Interviewer: The target is a DUF4815 domain-containing protein from a Caulobacteraceae bacterium.

Target sequence: MPLEVLPYKASAAIPVQYQQNAVVDFADDRTRYGRTKGSPYYVFDLTFANREPSEFHAFQAFWEAHYPDTAFEYTEPLIRTITTGSITSGQATLTVASTSTWAANQGIRVTGAGSAGSDLVTTVSSIAGSVLTLAANASTTVTSAKVGRIIKMSCYFISSVSYEIDAACAVTYRVRVEGTATS

Starting minibinder sequence: SRERELLEYRREKAKEYLKEAGLDVSAADVDKLSDSQLKYEVQSFSDDEFREFFVRNADFYRKYLASQ

Co-folded model of the target and the binder:
Amino acid sequence: MPLEVLPYKASAAIPVQYQQNAVVDFADDRTRYGRTKGSPYYVFDLTFANREPSEFHAFQAFWEAHYPDTAFEYTEPLIRTITTGSITSGQATLTVASTSTWAANQGIRVTGAGSAGSDLVTTVSSIAGSVLTLAANASTTVTSAKVGRIIKMSCYFISSVSYEIDAACAVTYRVRVEGTATS
Amino acid sequence: SRERELLEYRREKAKEYLKEAGLDVSAADVDKLSDSQLKYEVQSFSDDEFREFFVRNADFYRKYLASQ
């Protein structure tokens, strides 16, 4: 079954660590010995600043449903926009400044190229020259729009949810998650 | 405004998708989803993403709405 999805977008500036567990020991001459344990993974420190109490209550319910051992999907925020591109309504051919960081089957978001003013979210089908051919057509023509890679993670909560409430009853809450990329 | 029009459109769509996902919810139950929740859940979602979000989280929403 597909994973349930983390319901809210974290506030910008998300600390991220790329980690791997290791066993470390020392010889009699203090020479360091180590070996890795398992595959590497990401750790995200998520902050959800100045949110309504109803959001916080729903988030806590989501946390209770998944902590500690039920996976959920987390999509890395669009702060990793990596190029600009142009695409015409009805077409799937996105022209970008550089294709060097792209590969087939990667998730992609083209700002404003979807229906009713939304973003076009799809995958890259193929690459030729400066053109990414997408799996879906644009519904709106855009020129030099932000183009970002969508990175989906399979994650687990590794902390409780901490929170603070300001004088206006806005809630800022935080949680740590660990995960690995699935797309 | 454009933001307000998008939010109103997405609220109506959320009602449709919860019903499509098999939730027997009243209009009053849908009103438990605040504008703030809908705004954050939909800020960069296409219509297809928004639909998949509610379908994929249907089991969670069933439990959550029942507990409210």
């Amino acid at each position: 079954m597909p994973l349930e999805v983390l319901p809210y977008k974290a506030s910008a500036a998300i600390p991220v660590q790329y980690q791997q567990n290791a066993v470390v020991d020392f010889a009699d001459d203090r020479t360091r010995y180590g070996r890795t344990k398992g595959s590497p993974y990401y750790v995200f420190d998520l902050t959800f600043a100045n949110r309504e109490p109803s959001e916080f209550h729903a988030f806590q319910a989501f946390w209770e449903a998944h902590y500690p051992d039920t996976a959920f999907e987390y999509t890395e925020p669009l702060i990793r926009t990596i190029t600009t591109g142009s695409i015409t309504s009805g077409q799937a051919t996105l022209t970008v400044a550089s294709t060097s960081t792209w590969a087939a089957n990667q998730g992609i978001r083209v700002t404003g190229a979807g229906s009713a003013g939304s973003d076009l979210v799809t995958t890259v089908s193929s690459i030729a020259g400066s053109v990414l051919t997408l799996a879906a057509n644009a519904s709106t023509t855009v020129t030099s729009a932000k183009v970002g890679r969508i990175i989906k993670m399979s994650c687990y909560f590794i902390s409780s949810v901490s929170y603070e409430i300001d004088a206006a009853c806005a809630v800022t809450y935080r949680v740590r998650v660990e995960g690995t990329a699935t797309s | 405004s454009r933001e307000r029009e998008l939010l109103e459109y997405r609220r109506e769509k959320a009602k449709e998708y919860l019903k499509e996902a098999g939730l027997d919810v009243s209009a009053a139950d849908v009103d438990k989803l605040s504008d703030s929740q809908l705004k954050y859940e939909v800020q960069s979602f296409s219509d297809d993403e928004f639909r998949e979000f509610f379908v994929r989280n249907a089991d969670f929403y069933r439990k959550y709405l029942a507990s409210q």

Designer: All structures and binding outcomes here are computed, and none has been measured.

Interviewer: The first trial changes the binder's Arg2 to Met, Glu41 to Tyr and Asp59 to Pro. Does this variant bind more tightly than the starting design?

Designer: No, far less tightly in the prediction. Originally, Arg2 and Glu41 only graze target Gly117 and Tyr8, while Asp59 sits near the like-charged target Glu4. The variant has no reliable pose, and those contacts don't explain the loss. The start remains the template, meaning the best design so far.

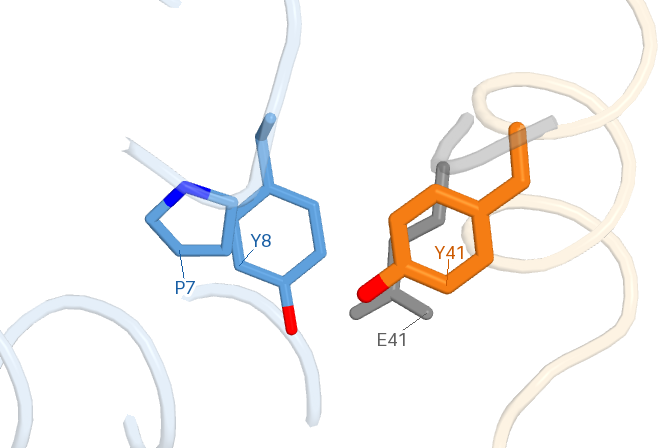
Glu41 to Tyr is overlaid on the earlier pose, with the old side chain gray, the new one orange, and target Pro7 and Tyr8 blue. In every panel, a dashed line is a polar contact in that particular model; the text goes by what most predictions agree on, which may be fewer bonds.

Interviewer: Should Arg2 to Met alone be avoided?

Designer: On this template, yes: predicted binding drops, and the binder's placement becomes uncertain. The first helix loses a positive charge, but arginine's faint contact with target Gly117 offers little explanation.

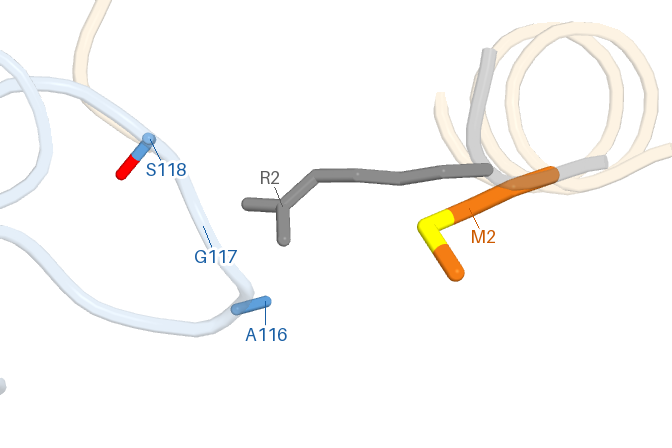
Arg2 to Met is overlaid near target Ala116, Gly117 and Ser118.

Interviewer: Is it correct to say that Ser46 to Asn outperforms the template?

Designer: No, it is predicted to underperform. This loop serine brushes target Ser118, Asp119 and Val121. The larger amide may fit poorly, though there is no dependable pose to confirm that.

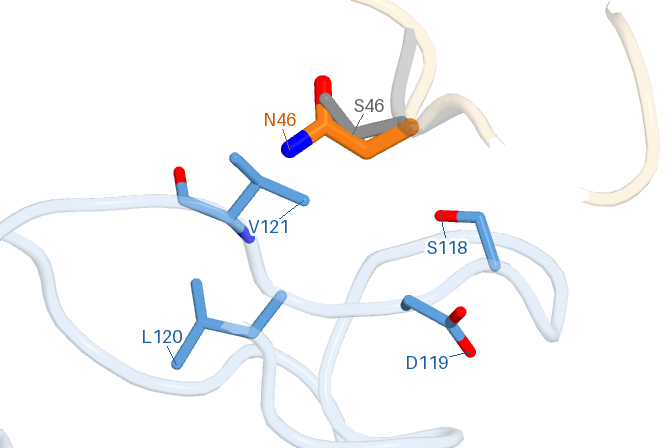
Ser46 to Asn is overlaid beside target Ser118, Asp119 and Val121.

Interviewer: Do Ser44 to Arg, Phe45 to Leu and Glu49 to Lys together tighten binding?

Designer: No, modelled binding is much weaker, with no settled pose. In the template, Ser44 hydrogen-bonds to target Lys9, Phe45 lightly touches that lysine, and Glu49 forms a salt bridge with target Arg109. Two new positive charges plausibly repel this basic patch, but no single mutation can be blamed.

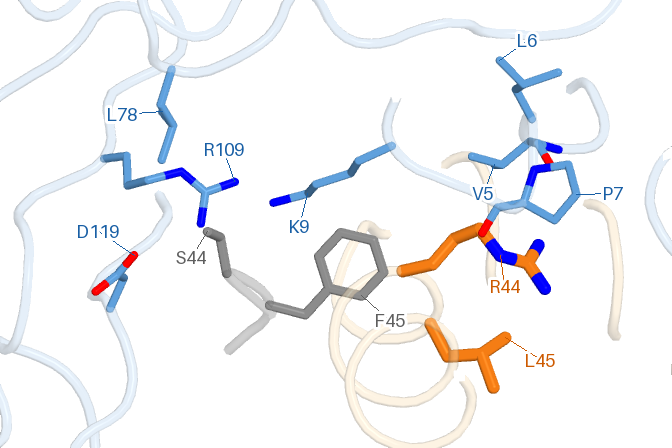
Ser44 to Arg and Phe45 to Leu are overlaid near target Pro7, Lys9 and Arg109.

Interviewer: Should Phe45 to Tyr be avoided?

Designer: Yes, computed binding drops sharply, and the binder cannot be placed reliably. This loop phenylalanine only skims target Lys9 and Ser118, so the contacts don't explain why an added hydroxyl costs so much.

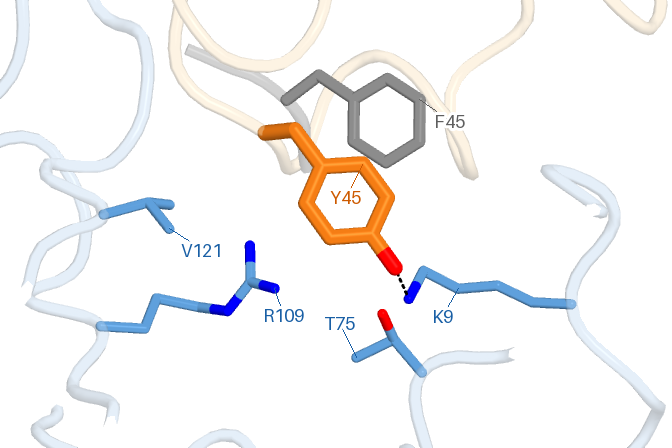
Phe45 to Tyr is shown with target Lys9, Thr75, Arg109 and Val121.

Interviewer: Does pairing Arg2 to Met with Asp59 to Pro outperform the template?

Designer: No, it underperforms in the model, and its pose is uncertain. Removing the negative charge near target Glu4 might relieve repulsion, but the pair fares poorly, as Met2 does alone.

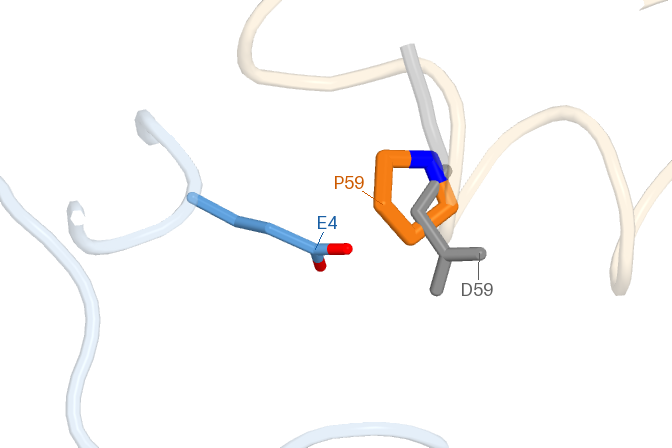
Asp59 to Pro is shown beside target Glu4.

Interviewer: With Glu49 to Ile and Phe60 to His, is binding tighter?

Designer: No, it is predicted to be far weaker. Both sit in the binder's fourth helix. Isoleucine cannot keep the salt bridge to target Arg109, and histidine is more polar than the phenylalanine resting against target Ala61 and Phe62. Either could matter, and no trustworthy pose emerges.

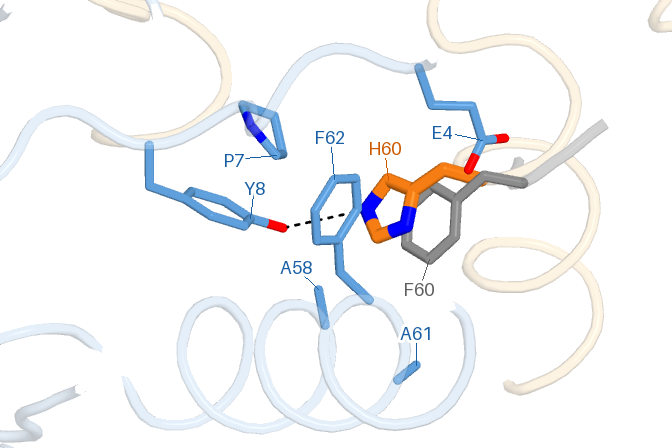
Phe60 to His is shown with target Glu4, Ala61 and Phe62.

Interviewer: Is Ser44 to Thr one to avoid?

Designer: Yes, expected binding falls. This third-helix serine hydrogen-bonds to target Lys9 and, through its backbone, to target Arg109. Threonine's extra methyl may disturb that geometry, though the new contacts are unresolved.

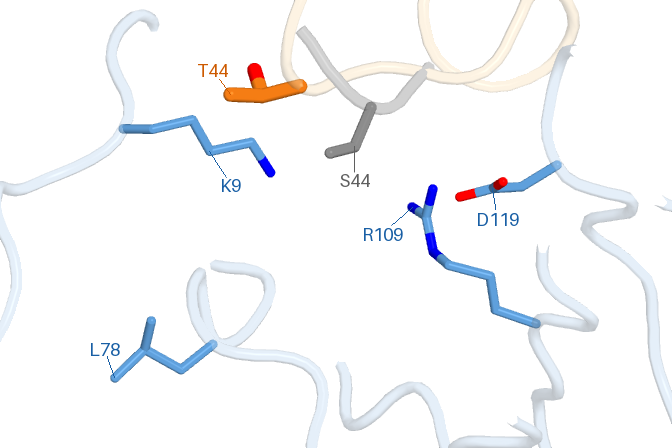
Ser44 to Thr is shown with target Lys9, Leu78 and Arg109.

Interviewer: Is it fair to say that Ser44 to Asp, Phe45 to Trp and Arg56 to Asn beat the template?

Designer: No, the combination is predicted to underperform and lacks a clear pose. Binder Arg56 forms a salt bridge with target Glu73, hydrogen-bonds to the backbone of target Leu3 and lies against target Val5. Short, neutral asparagine probably cannot do all that, but the two mutations near target Lys9 may also contribute.

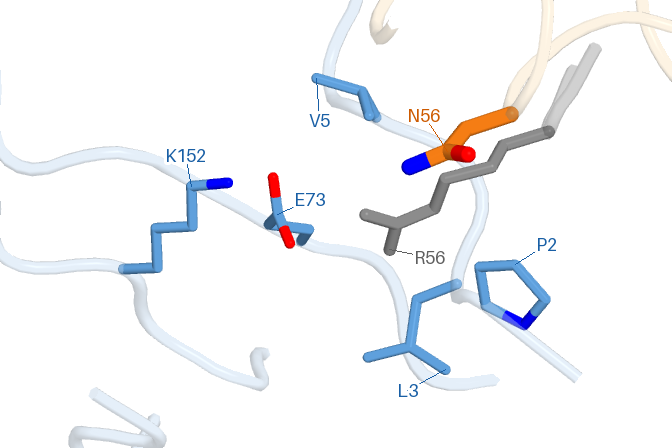
Arg56 to Asn is shown with target Leu3, Val5 and Glu73.

Interviewer: Does a variant with Ser46 to Lys, Asp47 to Glu and Glu49 to Arg bind more tightly?

Designer: No, much less tightly in the model, with no convincing placement. Asp47 originally hydrogen-bonds to target Ser115, and lengthening it may spoil that bond. The other mutations bring positive charge to where Glu49 pairs with target Arg109, again suggesting repulsion.

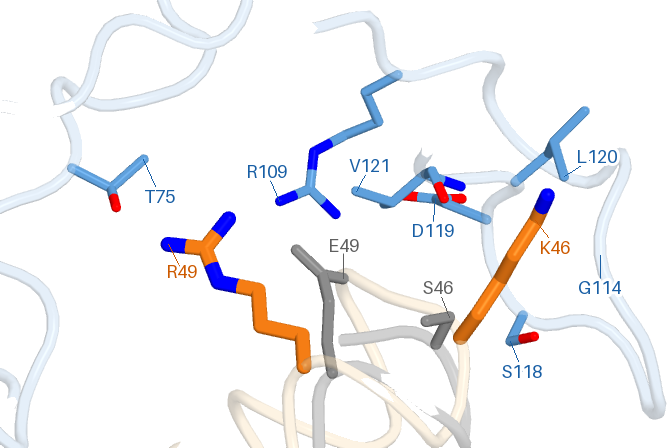
Glu49 to Arg and Ser46 to Lys are overlaid near target Arg109, Asp119 and Val121.

Interviewer: Should Glu41 to Tyr with Phe53 to Leu be avoided?

Designer: No, the pair boosts predicted binding. Leu53 keeps the hydrophobic packing against target Val5 and Pro7, while Tyr41 only grazes target Pro7 and Tyr8. The binder shifts: its Ser36 gains a hydrogen bond to target Ser54, its Tyr40 bonds to the backbone of target Lys9, and its Glu49 forms a salt bridge with that lysine. These gains may outweigh binder Gln37's lost packing against target Tyr8. Neither mutation earns sole credit, and both enter the template.

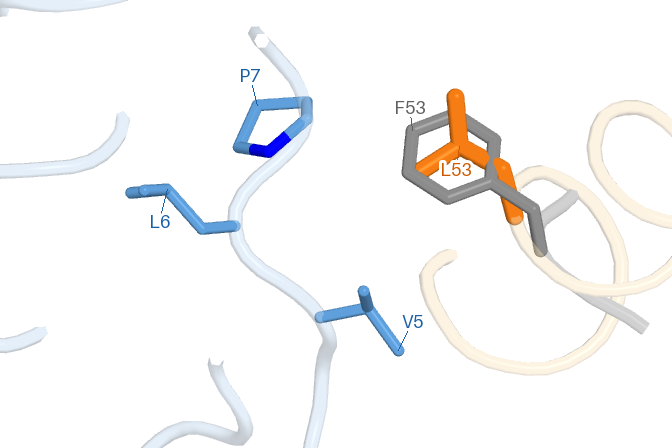
Phe53 to Leu is shown with target Val5, Leu6 and Pro7.

Interviewer: Is it correct that adding Arg2 to Met outperforms this new template?

Designer: Correct, it is predicted to bind better, so Met2 is kept. Neither side chain touches the target steadily, leaving the gain unexplained. The same mutation hurts the starting design, so its effect depends on the surrounding sequence.

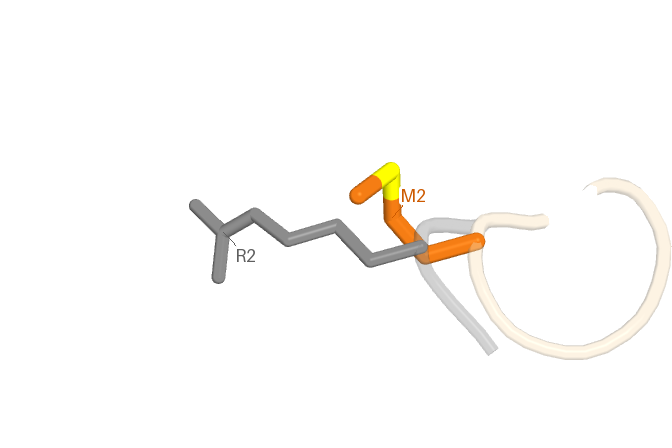
Arg2 to Met is shown with no target residue close enough to draw.

Interviewer: Do Glu49 to Arg, Phe60 to Asn and Tyr64 to Pro give tighter binding?

Designer: No, computed binding is far weaker, and the pose is unreliable. The mutations reverse the charge paired with target Lys9 and remove aromatic rings covering target Ala58, Ala61 and Phe62, along with Tyr64's hydrogen bond to target His57. Proline may also distort the fourth helix.

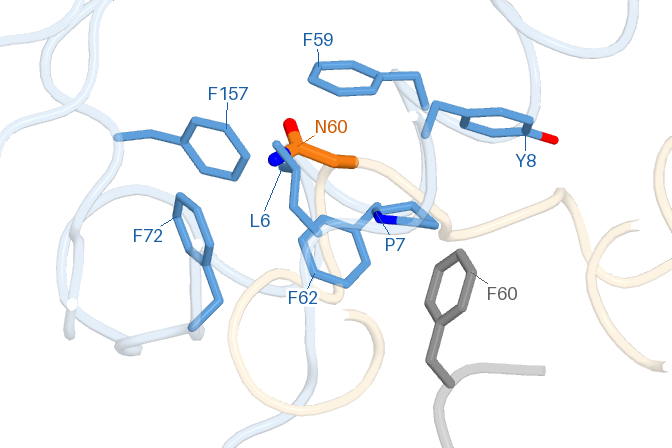
Phe60 to Asn is overlaid near target Pro7, Tyr8 and Phe62.

Interviewer: Should Asp59 to Pro by itself be avoided?

Designer: Here, yes: predicted binding drops. Proline removes the like charge beside target Glu4 and scarcely contacts it. However, the binder moves, and its Tyr40 and Ser44 lose hydrogen bonds with target Lys9. That may cost more than new packing against target Pro2, Val5 and Pro7 returns.

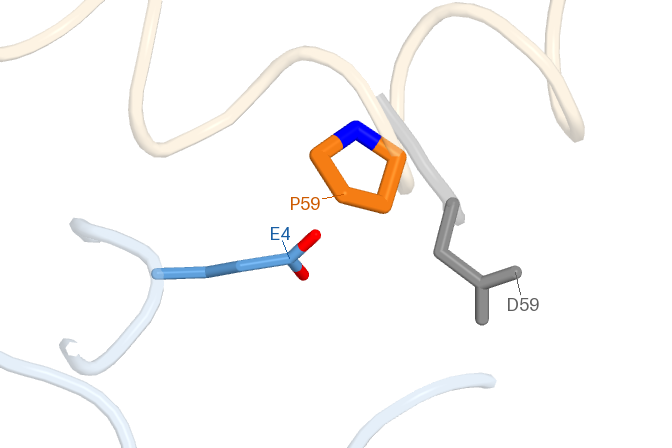
Asp59 to Pro is shown next to target Glu4.

Interviewer: Would you say Gln43 to Pro outperforms the template?

Designer: No, it underperforms by a wide margin in the prediction. Gln43 has no steady target contact, whereas proline rests against target Lys9. But the pose shifts, costing contacts with target Ser54 and binder Tyr40's packing against target Tyr8, despite new packing elsewhere. Proline lacks a backbone amide hydrogen, so it may disrupt the third helix.

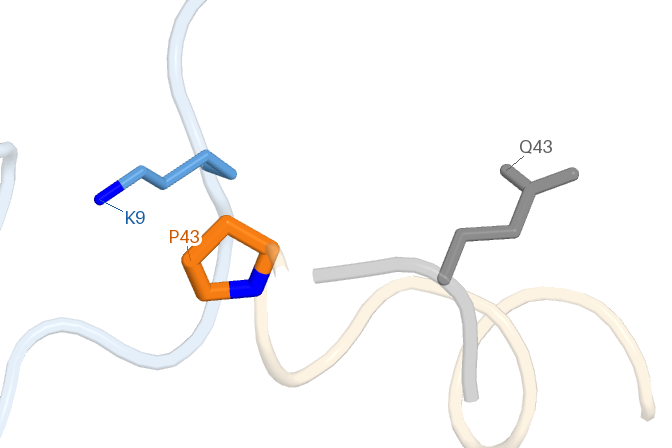
Gln43 to Pro is shown by target Lys9, with the old binder laid onto the new pose.

Interviewer: Does combining Ser34 to Leu, Gln37 to Gly and Asp59 to Pro tighten binding?

Designer: Yes, predicted binding is tighter, and all three join the template. Locally they add little: Leu34 loses serine's faint touch on target Ser54, Gly37 trades packing there for glancing contacts, and Pro59 just brushes target Glu4. The binder resettles, with its Met2 and Leu6 against target Ala116, and the backbone of its Asp35 replacing Ser36 in bonding to target Ser54. A flexible loop glycine might permit this, but no variant isolates it.

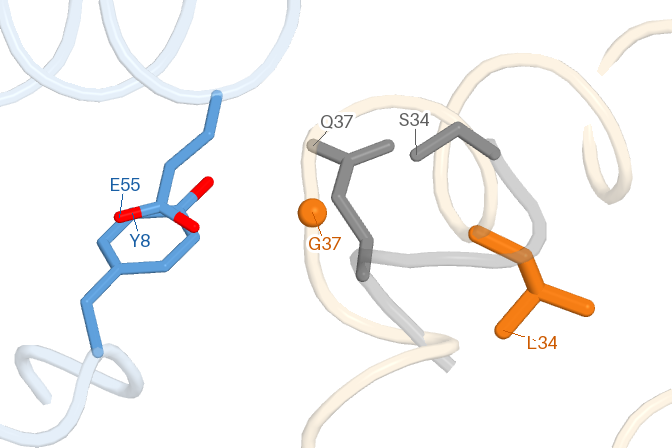
Gln37 to Gly and Ser34 to Leu are shown near target Tyr8 and Glu55, with the old binder laid onto the new pose.

Interviewer: Should Leu53 to Ala be avoided?

Designer: Yes, modelled binding falls steeply. Leucine spans target Val5 and Pro7, while alanine reaches only Val5. The pose also shifts, and binder Leu6 leaves target Ala116. Position 53 seems to need more hydrophobic bulk than a methyl group.

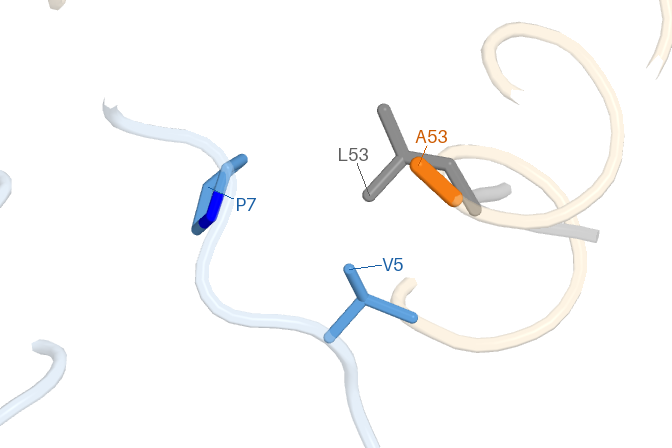
Leu53 to Ala is shown with target Val5 and Pro7.

Interviewer: Is it correct that Gly37 to Lys, Ser46 to Glu and Glu49 to Met together outperform the template?

Designer: No, they are predicted to do far worse, with no dependable pose. Methionine cannot keep Glu49's salt bridge, now with target Arg109. Glutamate may crowd the spot where Ser46 meets target Val121, and lysine may restrict the glycine loop. Their effects cannot be separated.

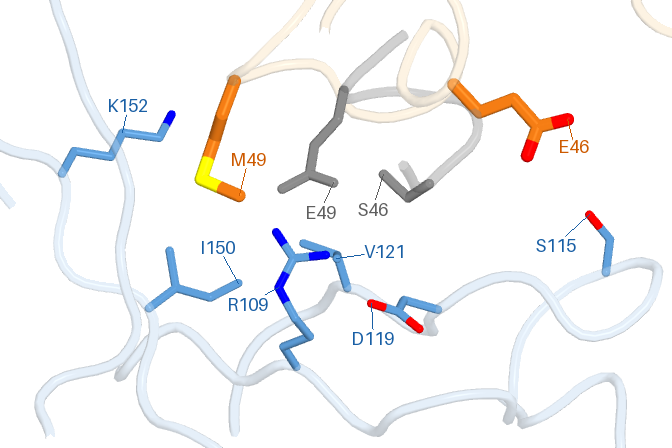
Glu49 to Met and Ser46 to Glu are overlaid near target Arg109, Asp119 and Val121.

Interviewer: Which design is best overall?

Designer: The one carrying Arg2 to Met, Ser34 to Leu, Gln37 to Gly, Glu41 to Tyr, Phe53 to Leu and Asp59 to Pro. It is predicted to bind far better than the start, with a confidently modelled interface.

Final sequence: SMERELLEYRREKAKEYLKEAGLDVSAADVDKLLDSGLKYYVQSFSDDEFRELFVRNAPFYRKYLASQ

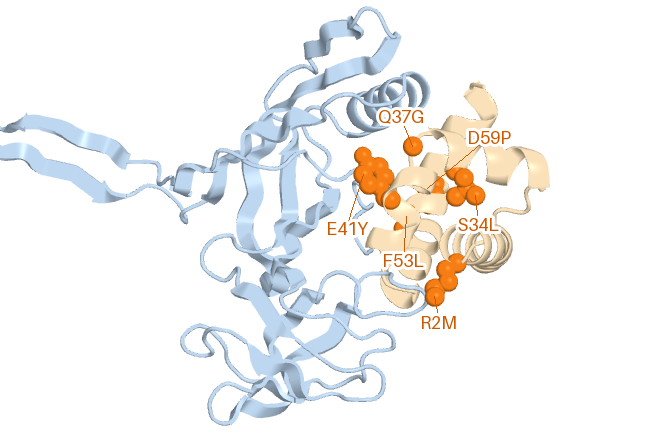
The final complex shows the target in pale blue and the binder in pale orange, with side chains that differ from the start as orange spheres.

Interviewer: What does this target want from a binder?

Designer: The predictions favor a fourth helix that combines hydrophobic packing with matched charges. Binder Leu53 covers target Val5 and Pro7, while aromatic Phe60 and Tyr64 cover the target helix around Ala61. Binder Glu49 pairs with target Arg109, binder Arg56 pairs with target Glu73, and binder Asn57 bonds to the backbone of target Val5.

Elsewhere, they favor small serines at binder positions 44 and 46, and phenylalanine at 45. In the final pose, binder Tyr41 lies against target Tyr8 and Lys9 and hydrogen-bonds to target Arg51 and Glu55, while the binder's nonpolar Met2 and Leu6 meet target Ala116.

The predictions argue against alanine at 53, proline at 43, tyrosine at 45, and added positive charge near target Lys9 and Arg109. Every variant replacing Glu49 or Phe60 fares far worse, though always alongside other mutations. Met2 and Pro59 appear in both gains and losses, so they need judging in each new template.